# Editing a minibinder against a bacterial YD repeat-containing protein

The target is a bacterial YD repeat-containing protein, possibly a single domain of it: MGTRMKLHRYSPITKDWDEILHLVDQDFVKTYGTSNPILPVGHTYEPNKGLLKVYYNGRRLLSGVDYIELDDYHIHLGVGSKNEERSIQLQIGDEVYIEVYKNQYCSRGQATISGTQFYDLQKEVYDARQFRESDKPHISLDARLDEIQRQLELVYGGNSSVDIDYEYNERGQIIREIITGDHTIIREFTYYENEAPMVKGELKTETVYYTDGLGSLSQQVTREFSYDPATRRLLKTTVRGDS

The starting design is a 71-residue minibinder: SDLARGQSRLNDLASYMLNFPGQVSLRSAVRWYEVFAEYLDGLDLSEAQRQAFLDEFLRYKPEWERRKAAQ

A model of the two together, with the target as the first chain:
Amino acid sequence: MGTRMKLHRYSPITKDWDEILHLVDQDFVKTYGTSNPILPVGHTYEPNKGLLKVYYNGRRLLSGVDYIELDDYHIHLGVGSKNEERSIQLQIGDEVYIEVYKNQYCSRGQATISGTQFYDLQKEVYDARQFRESDKPHISLDARLDEIQRQLELVYGGNSSVDIDYEYNERGQIIREIITGDHTIIREFTYYENEAPMVKGELKTETVYYTDGLGSLSQQVTREFSYDPATRRLLKTTVRGDS
Amino acid sequence: SDLARGQSRLNDLASYMLNFPGQVSLRSAVRWYEVFAEYLDGLDLSEAQRQAFLDEFLRYKPEWERRKAAQ
């Protein structure tokens, strides 16, 4: 599950701050690590304006000394001022608690937004970080939108203009389709052979690979096709995601 | 040493960006470069050492972008 906001609540117009609690559990460790982690604040803010209070197991941490305000959504624990670093090594069971002061929203030259409108927007953005109630929320809306775009690219290939090269086996069947454009996609095909003589020659598997810019495989999907040996009709397609 | 501090900060930033590419926006990545540059200004580094750290950070950005696009 990783970090999950347990105490997120709408602040009333008279309440100046909001809060997030990072519990260090196994999912947190997998997501952020334990050595001087970079952590989301849970709310956008203007860095280095005194808007954060950060506590490590109840001990108040000092901005610029025990952590830095890395951008408008993250802190970097265990790194401090240019002359001193105070390393923080988290252990399972530790807590990092963050308060974000909200008074600065009204003073930032933005269009006037009522307290109710602000709470509604904040809630809507937070809820949009999560596809399903039981799913782990993304660290930000931008992160979820990037993931949605990545998944759409897997479905549609993600390229606007491509060259497609084909490789064939000795029977003249296509065994590889190499799609080259802004991204490289490789589709590999196998066919039933002597292991299934009644359906020999029919398409057995399709495997799709995406490569990163260094030529490493980044994800694959495998489809397996099953046929009625008496009629050779396609009966079932089994889809396997990445491993 | 200040070389070790610069390297440790670079490693922290790069590790996060490469392991969780979908969790860092382009705006954040640009901001992280600026914050890193400011951090290096406070270290006792030669100009060549400082530029080497910034160049190394910039070398991670294309790989971060490729991993972000592939995720």

All structures and outcomes here are computed, so statements about binding describe the predicted quality of an interface and are untested by experiment.

## 1. R9S

With R9S, predicted binding is essentially unchanged from the starting design, which remains the running best. The edit trades a long, positively charged side chain in the binder's first helix for a small hydroxyl-bearing one. Neither version settles into a reliable position on the target, so there are no trustworthy contacts to compare.

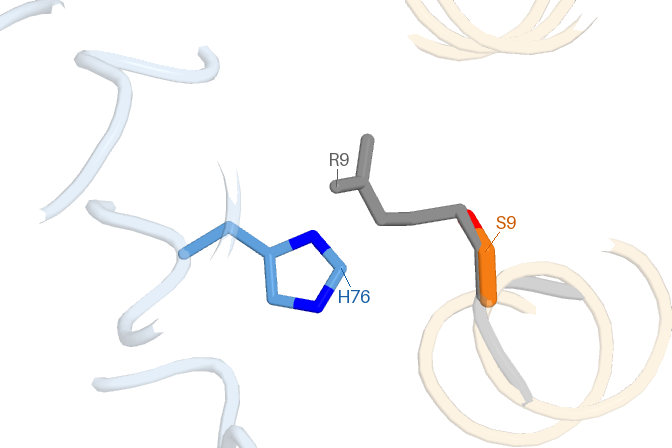
R9S near target His76, with the old binder laid onto the new pose; in the close-ups, old side chains are gray, new ones orange and target residues blue. Only one of the repeated predictions is pictured each time, with dashes for its possible hydrogen bonds; the text follows the consensus of the predictions, so the two can differ.

## 2. R5F

R5F underperforms the running best in silico and is dropped. Phenylalanine replaces a charged group near the start of helix 1 with an aromatic ring, which would generally need a nonpolar surface to lie against. The binder's placement stays uncertain, leaving the decline without a structural explanation.

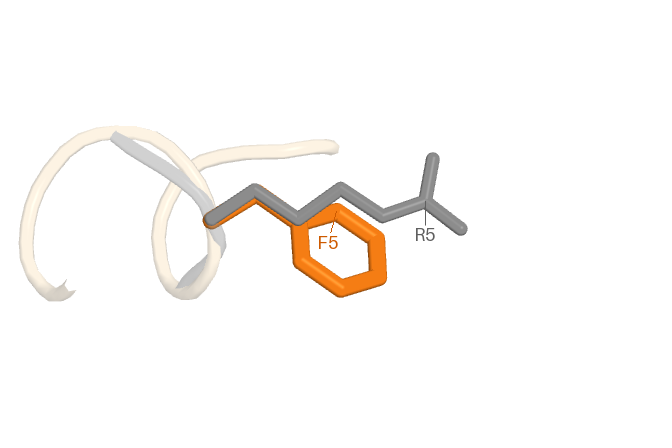
R5F with the old binder laid onto the new pose, and no target residue close enough to be drawn.

## 3. E38M

Predicted binding is weaker with E38M, so the running best keeps Glu38. Methionine removes a negative charge from the binder's second helix and offers a flexible, hydrophobic chain instead, but no dependable docking arrangement emerges.

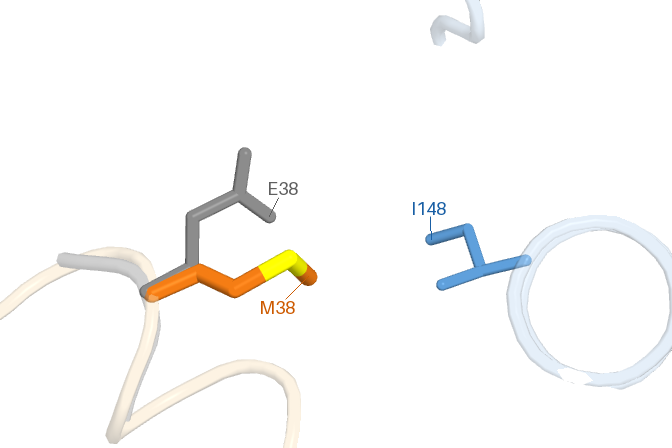
E38M and target Ile148, with the old binder laid onto the new pose.

## 4. S28R and Y39D

Together, S28R and Y39D underperform in silico, and neither is kept. Both lie in helix 2, where a small serine becomes a long cation and an aromatic tyrosine becomes a short acid. With the complex still ill-defined, we cannot tell which edit is responsible.

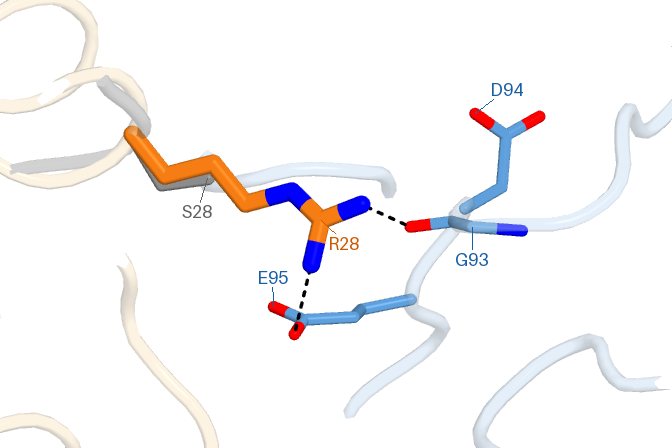
S28R and target Gly93, Asp94 and Glu95, with the old binder laid onto the new pose.

## 5. R9W and V24N

The design carrying R9W and V24N has weaker predicted binding than the running best and is set aside. It puts a bulky indole on helix 1 and a polar amide in the loop that follows. The model remains unsure where the binder belongs, so this says little about what either position prefers at an interface.

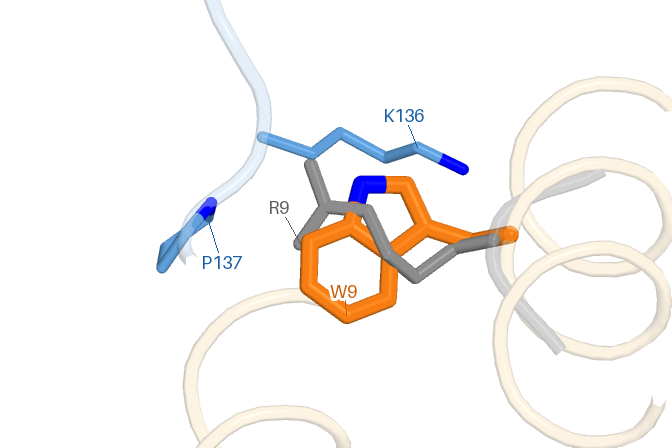
R9W and target Lys136 and Pro137, with the old binder laid onto the new pose.

## 6. Y16H and E38V

Combining Y16H with E38V weakens predicted binding, and the running best stands. Histidine puts a smaller, more polar ring on helix 1, while valine gives helix 2 a branched side chain that helices generally accommodate less well than glutamate. No reliable contacts exist to show whether either property matters.

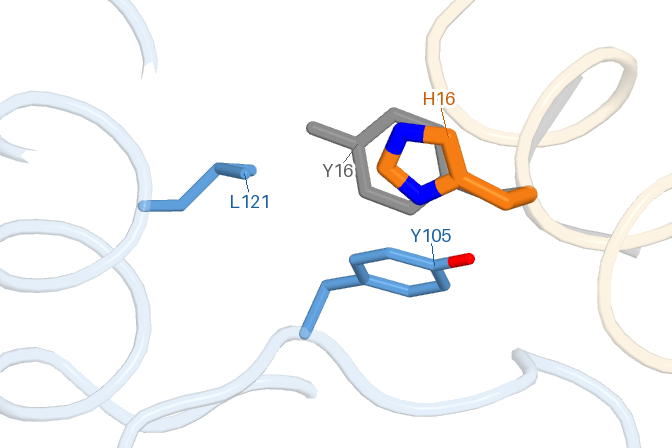
Y16H and target Tyr105 and Leu121, with the old binder laid onto the new pose.

## 7. Y16F and E38N

Y16F with E38N underperforms in silico and is discarded. Binder position 16 keeps its ring but loses the hydroxyl, and position 38 becomes a neutral amide, with the docking still unresolved. Every design that replaces Glu38 has so far lost ground, which might reflect a role in the binder's own helix, though only E38M tests that position alone.

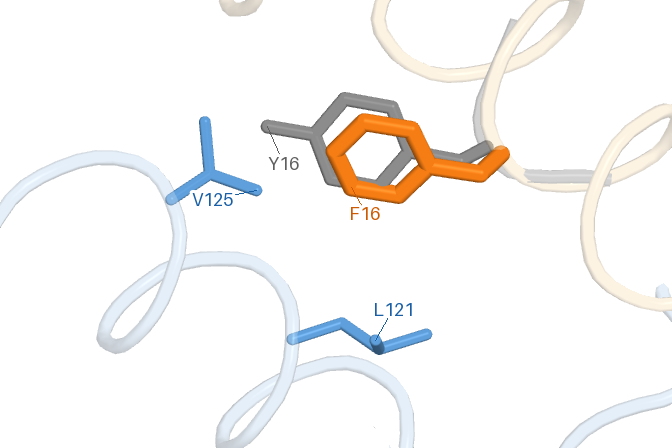
Y16F and target Leu121 and Val125, with the old binder laid onto the new pose.

## 8. F20I and S25A

For F20I and S25A, predicted binding is weaker, so neither edit goes forward. Both sit in the loop between helices 1 and 2: one hydrophobic residue replaces another, and a serine loses its hydroxyl. The loop offers fewer polar groups, but without a credible pose we cannot tie that to the outcome.

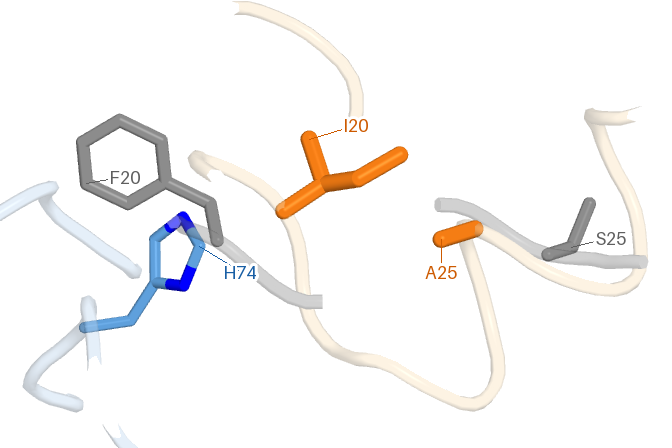
F20I and S25A with target His74, the old binder laid onto the new pose.

## 9. E38M and Y39K

Pairing E38M with Y39K gives a design that underperforms the running best in silico and is not retained. These neighboring edits make helix 2 more positive without fixing its place on the target. E38M is unfavorable on its own, so the lysine need not be the cause.

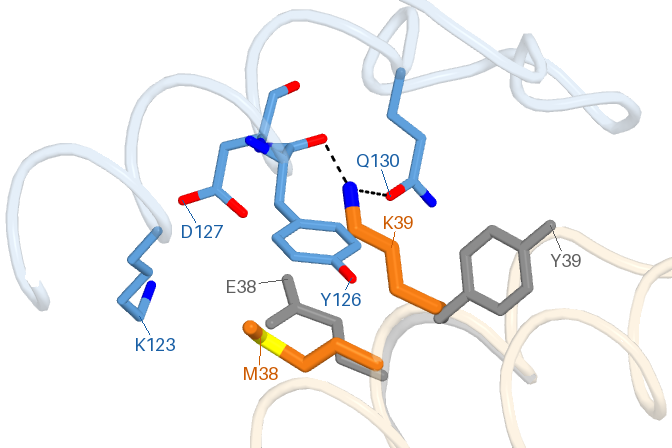
Y39K and E38M with target Lys123, Tyr126, Asp127 and Gln130, the old binder laid onto the new pose.

## 10. R5A and E63F

R5A and E63F together yield weaker predicted binding, leaving the starting design as the running best. The edits remove a positive charge from helix 1 and exchange an acid for an aromatic ring in helix 3. The binder again lacks a well-defined site, and the reason for the decline is unclear.

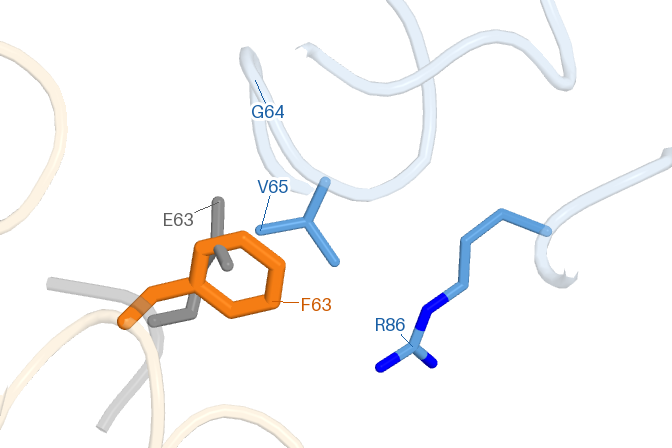
E63F and target Gly64, Val65 and Arg86, with the old binder laid onto the new pose.

## 11. F20N and S28N

With F20N and S28N, predicted binding is far stronger, and this design becomes the running best. For the first time, the binder takes up a well-defined position. Its Asn20, in the loop after helix 1, hydrogen-bonds to the backbone of target Thr31 and rests against target Tyr32. Its Asn28, in helix 2, hydrogen-bonds to target Asp71 and Asp72 and also lies against Asp71.

A plausible reading is that the two amides set the binder's register. Neither phenylalanine nor isoleucine at position 20 can make a side-chain hydrogen bond. At position 28, asparagine reaches farther than serine and is much more compact than the arginine tried earlier. The edits arrive together, however, so neither can take the credit alone.

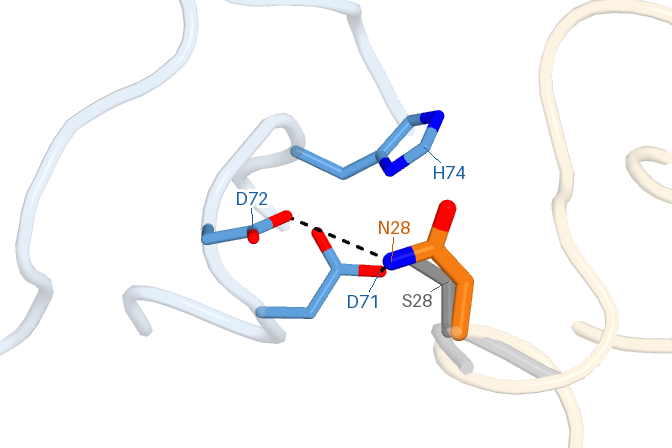
S28N and target Asp71, Asp72 and His74, with the old binder laid onto the new pose.

## 12. D12N

D12N outperforms the running best in silico and takes its place. At this helix 1 position, both aspartate and asparagine hydrogen-bond to target His76 and sit against its ring, so the contacts alone do not explain the gain.

The edit preserves the side chain's shape while removing its charge and adding a hydrogen-bond donor. One possibility is that a neutral amide costs less to shield from water than a carboxylate as the surfaces meet.

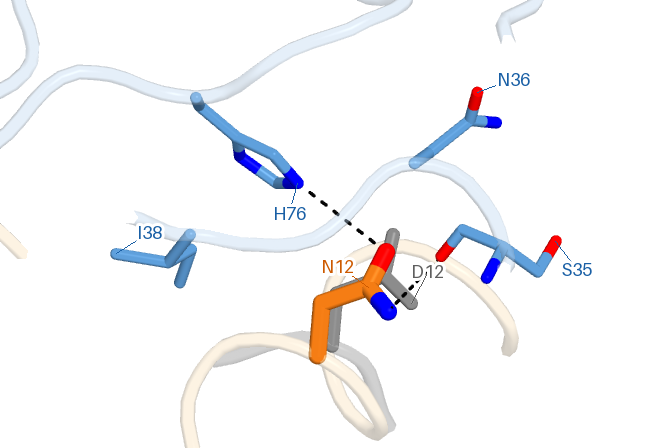
D12N with target Ser35, Asn36, Ile38 and His76.

## 13. Y16D and Q23P

Predicted binding is far weaker with Y16D and Q23P, and both are rejected. In the running best, binder Tyr16 nestles against target Tyr32, Ile38 and His74 and hydrogen-bonds to His74. The backbone of binder Gln23, in the loop, hydrogen-bonds to the same histidine. After the edits, the binder no longer docks reliably.

Aspartate cannot cover the surface a tyrosine ring does, and it brings charge into a partly hydrophobic patch. Proline restricts the loop and lacks a backbone NH, so it may disturb the other link to His74. Either edit could account for the loss.

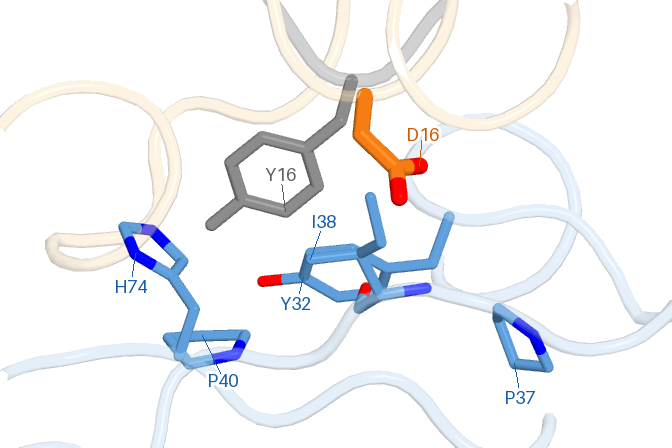
Y16D with target Tyr32, Pro37, Ile38, Pro40 and His74, the variant laid onto the earlier design's pose.

## 14. N28A and Y39D

The combination of N28A and Y39D underperforms by a wide margin in silico, so the running best is unchanged. Binder Ala28 cannot make the asparagine's hydrogen bonds to target Asp71 and Asp72, and it only grazes Asp71. Binder Tyr39 merely brushes target Glu85, and Asp39 makes no lasting contact. Elsewhere, binder Arg9 comes away from target His76, and the Gln23 backbone loses its bond to target His74.

Losing the amide at position 28 seems the likelier cause, given how much more contact it makes. Still, an acid near Glu85 could be repulsive, and Y39D also appears in the weaker fourth design, so it may share the blame.

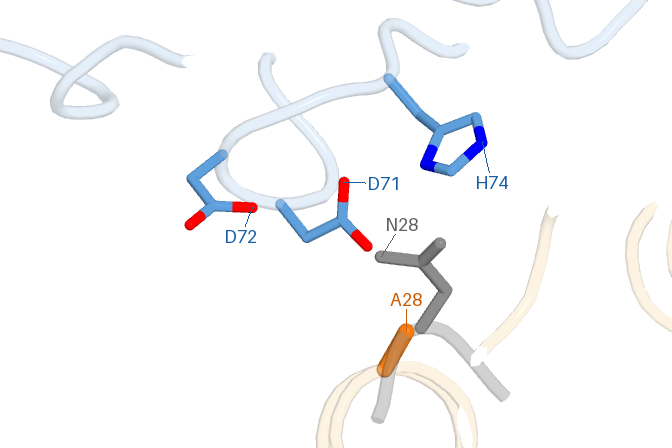
N28A with target Asp71, Asp72 and His74.

## 15. R9Y and L58E

R9Y with L58E greatly outperforms the running best in silico, and both edits are kept. In helix 1, binder Tyr9 lies against target His76 and Val79 as Arg9 did, but gives up the salt bridge to target Glu85. In helix 3, binder Leu58 rested on target Leu214, whereas Glu58 has no persistent partner.

The pose also shifts. Binder Leu26 and Val30 leave target Leu214, Val30 leaves Gly213 as well, and binder Asn12 gains contact with target Ile38.

A flat ring may suit the His76 and Val79 surface better than a flexible cation, although the bulkier tryptophan brought no gain when paired with V24N before the binder had a defined site. Alternatively, Glu58 may release a hydrophobic contact that held the binder in a less favorable orientation. This design cannot separate the two effects.

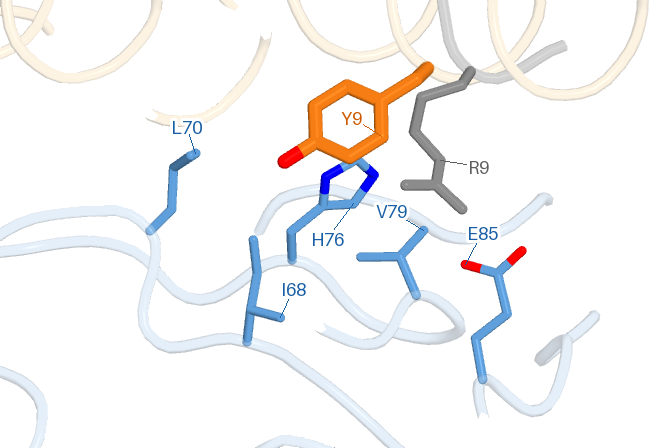
R9Y with target Ile68, Leu70, His76, Val79 and Glu85.

## What this target wants from a binder

The best design overall carries R9Y, D12N, F20N, S28N and L58E, with a confidently modelled interface and far stronger predicted binding than the start.

Its sequence is: SDLARGQSYLNNLASYMLNNPGQVSLRNAVRWYEVFAEYLDGLDLSEAQRQAFLDEFERYKPEWERRKAAQ

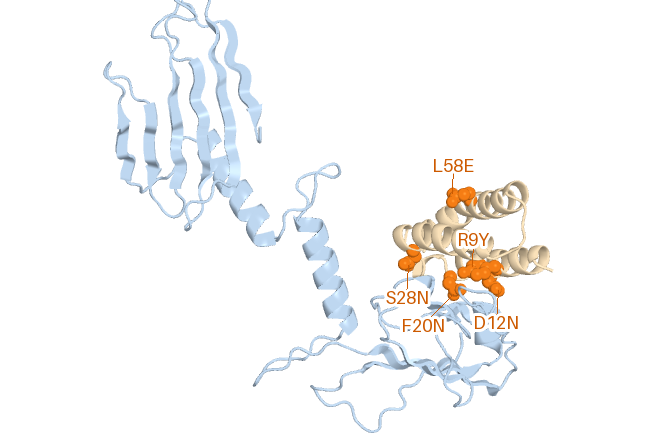
The whole final complex, with the target pale blue, the binder pale orange and the side chains that differ from the start as orange spheres.

The predictions favor aromatic side chains over the target's strand residues. Binder Tyr9 covers His76 and Val79, while Tyr16 contacts Tyr32 and Ile38 and hydrogen-bonds to His74. Binder Trp32 spans Ile38, Leu70, Asp71 and His74 and hydrogen-bonds to Asp71. Beside it, binder Val35 meets Leu70 and Arg31 leans on Asp71. Binder Arg27 forms a salt bridge with target Asp127, though close to the like charge of Lys123. These last four binder positions are never edited, so their importance is inferred from the model alone.

Around the rings, the predictions favor compact, neutral amides. Binder Asn12 hydrogen-bonds to target His76 and the Ser35 backbone, Asn20 to the Thr31 backbone, and Asn28 to Asp71 and Asp72. The loop should keep the Gln23 backbone within reach of target His74. Only the preference for asparagine over aspartate at position 12 is established by a single edit.

The predictions argue against an acid at 16 combined with proline at 23, against alanine at 28 combined with an acid at 39, and, more tentatively, against replacing Glu38. They do not require the salt bridge to target Glu85 or the hydrophobic contacts with Leu214, both of which the best design gives up.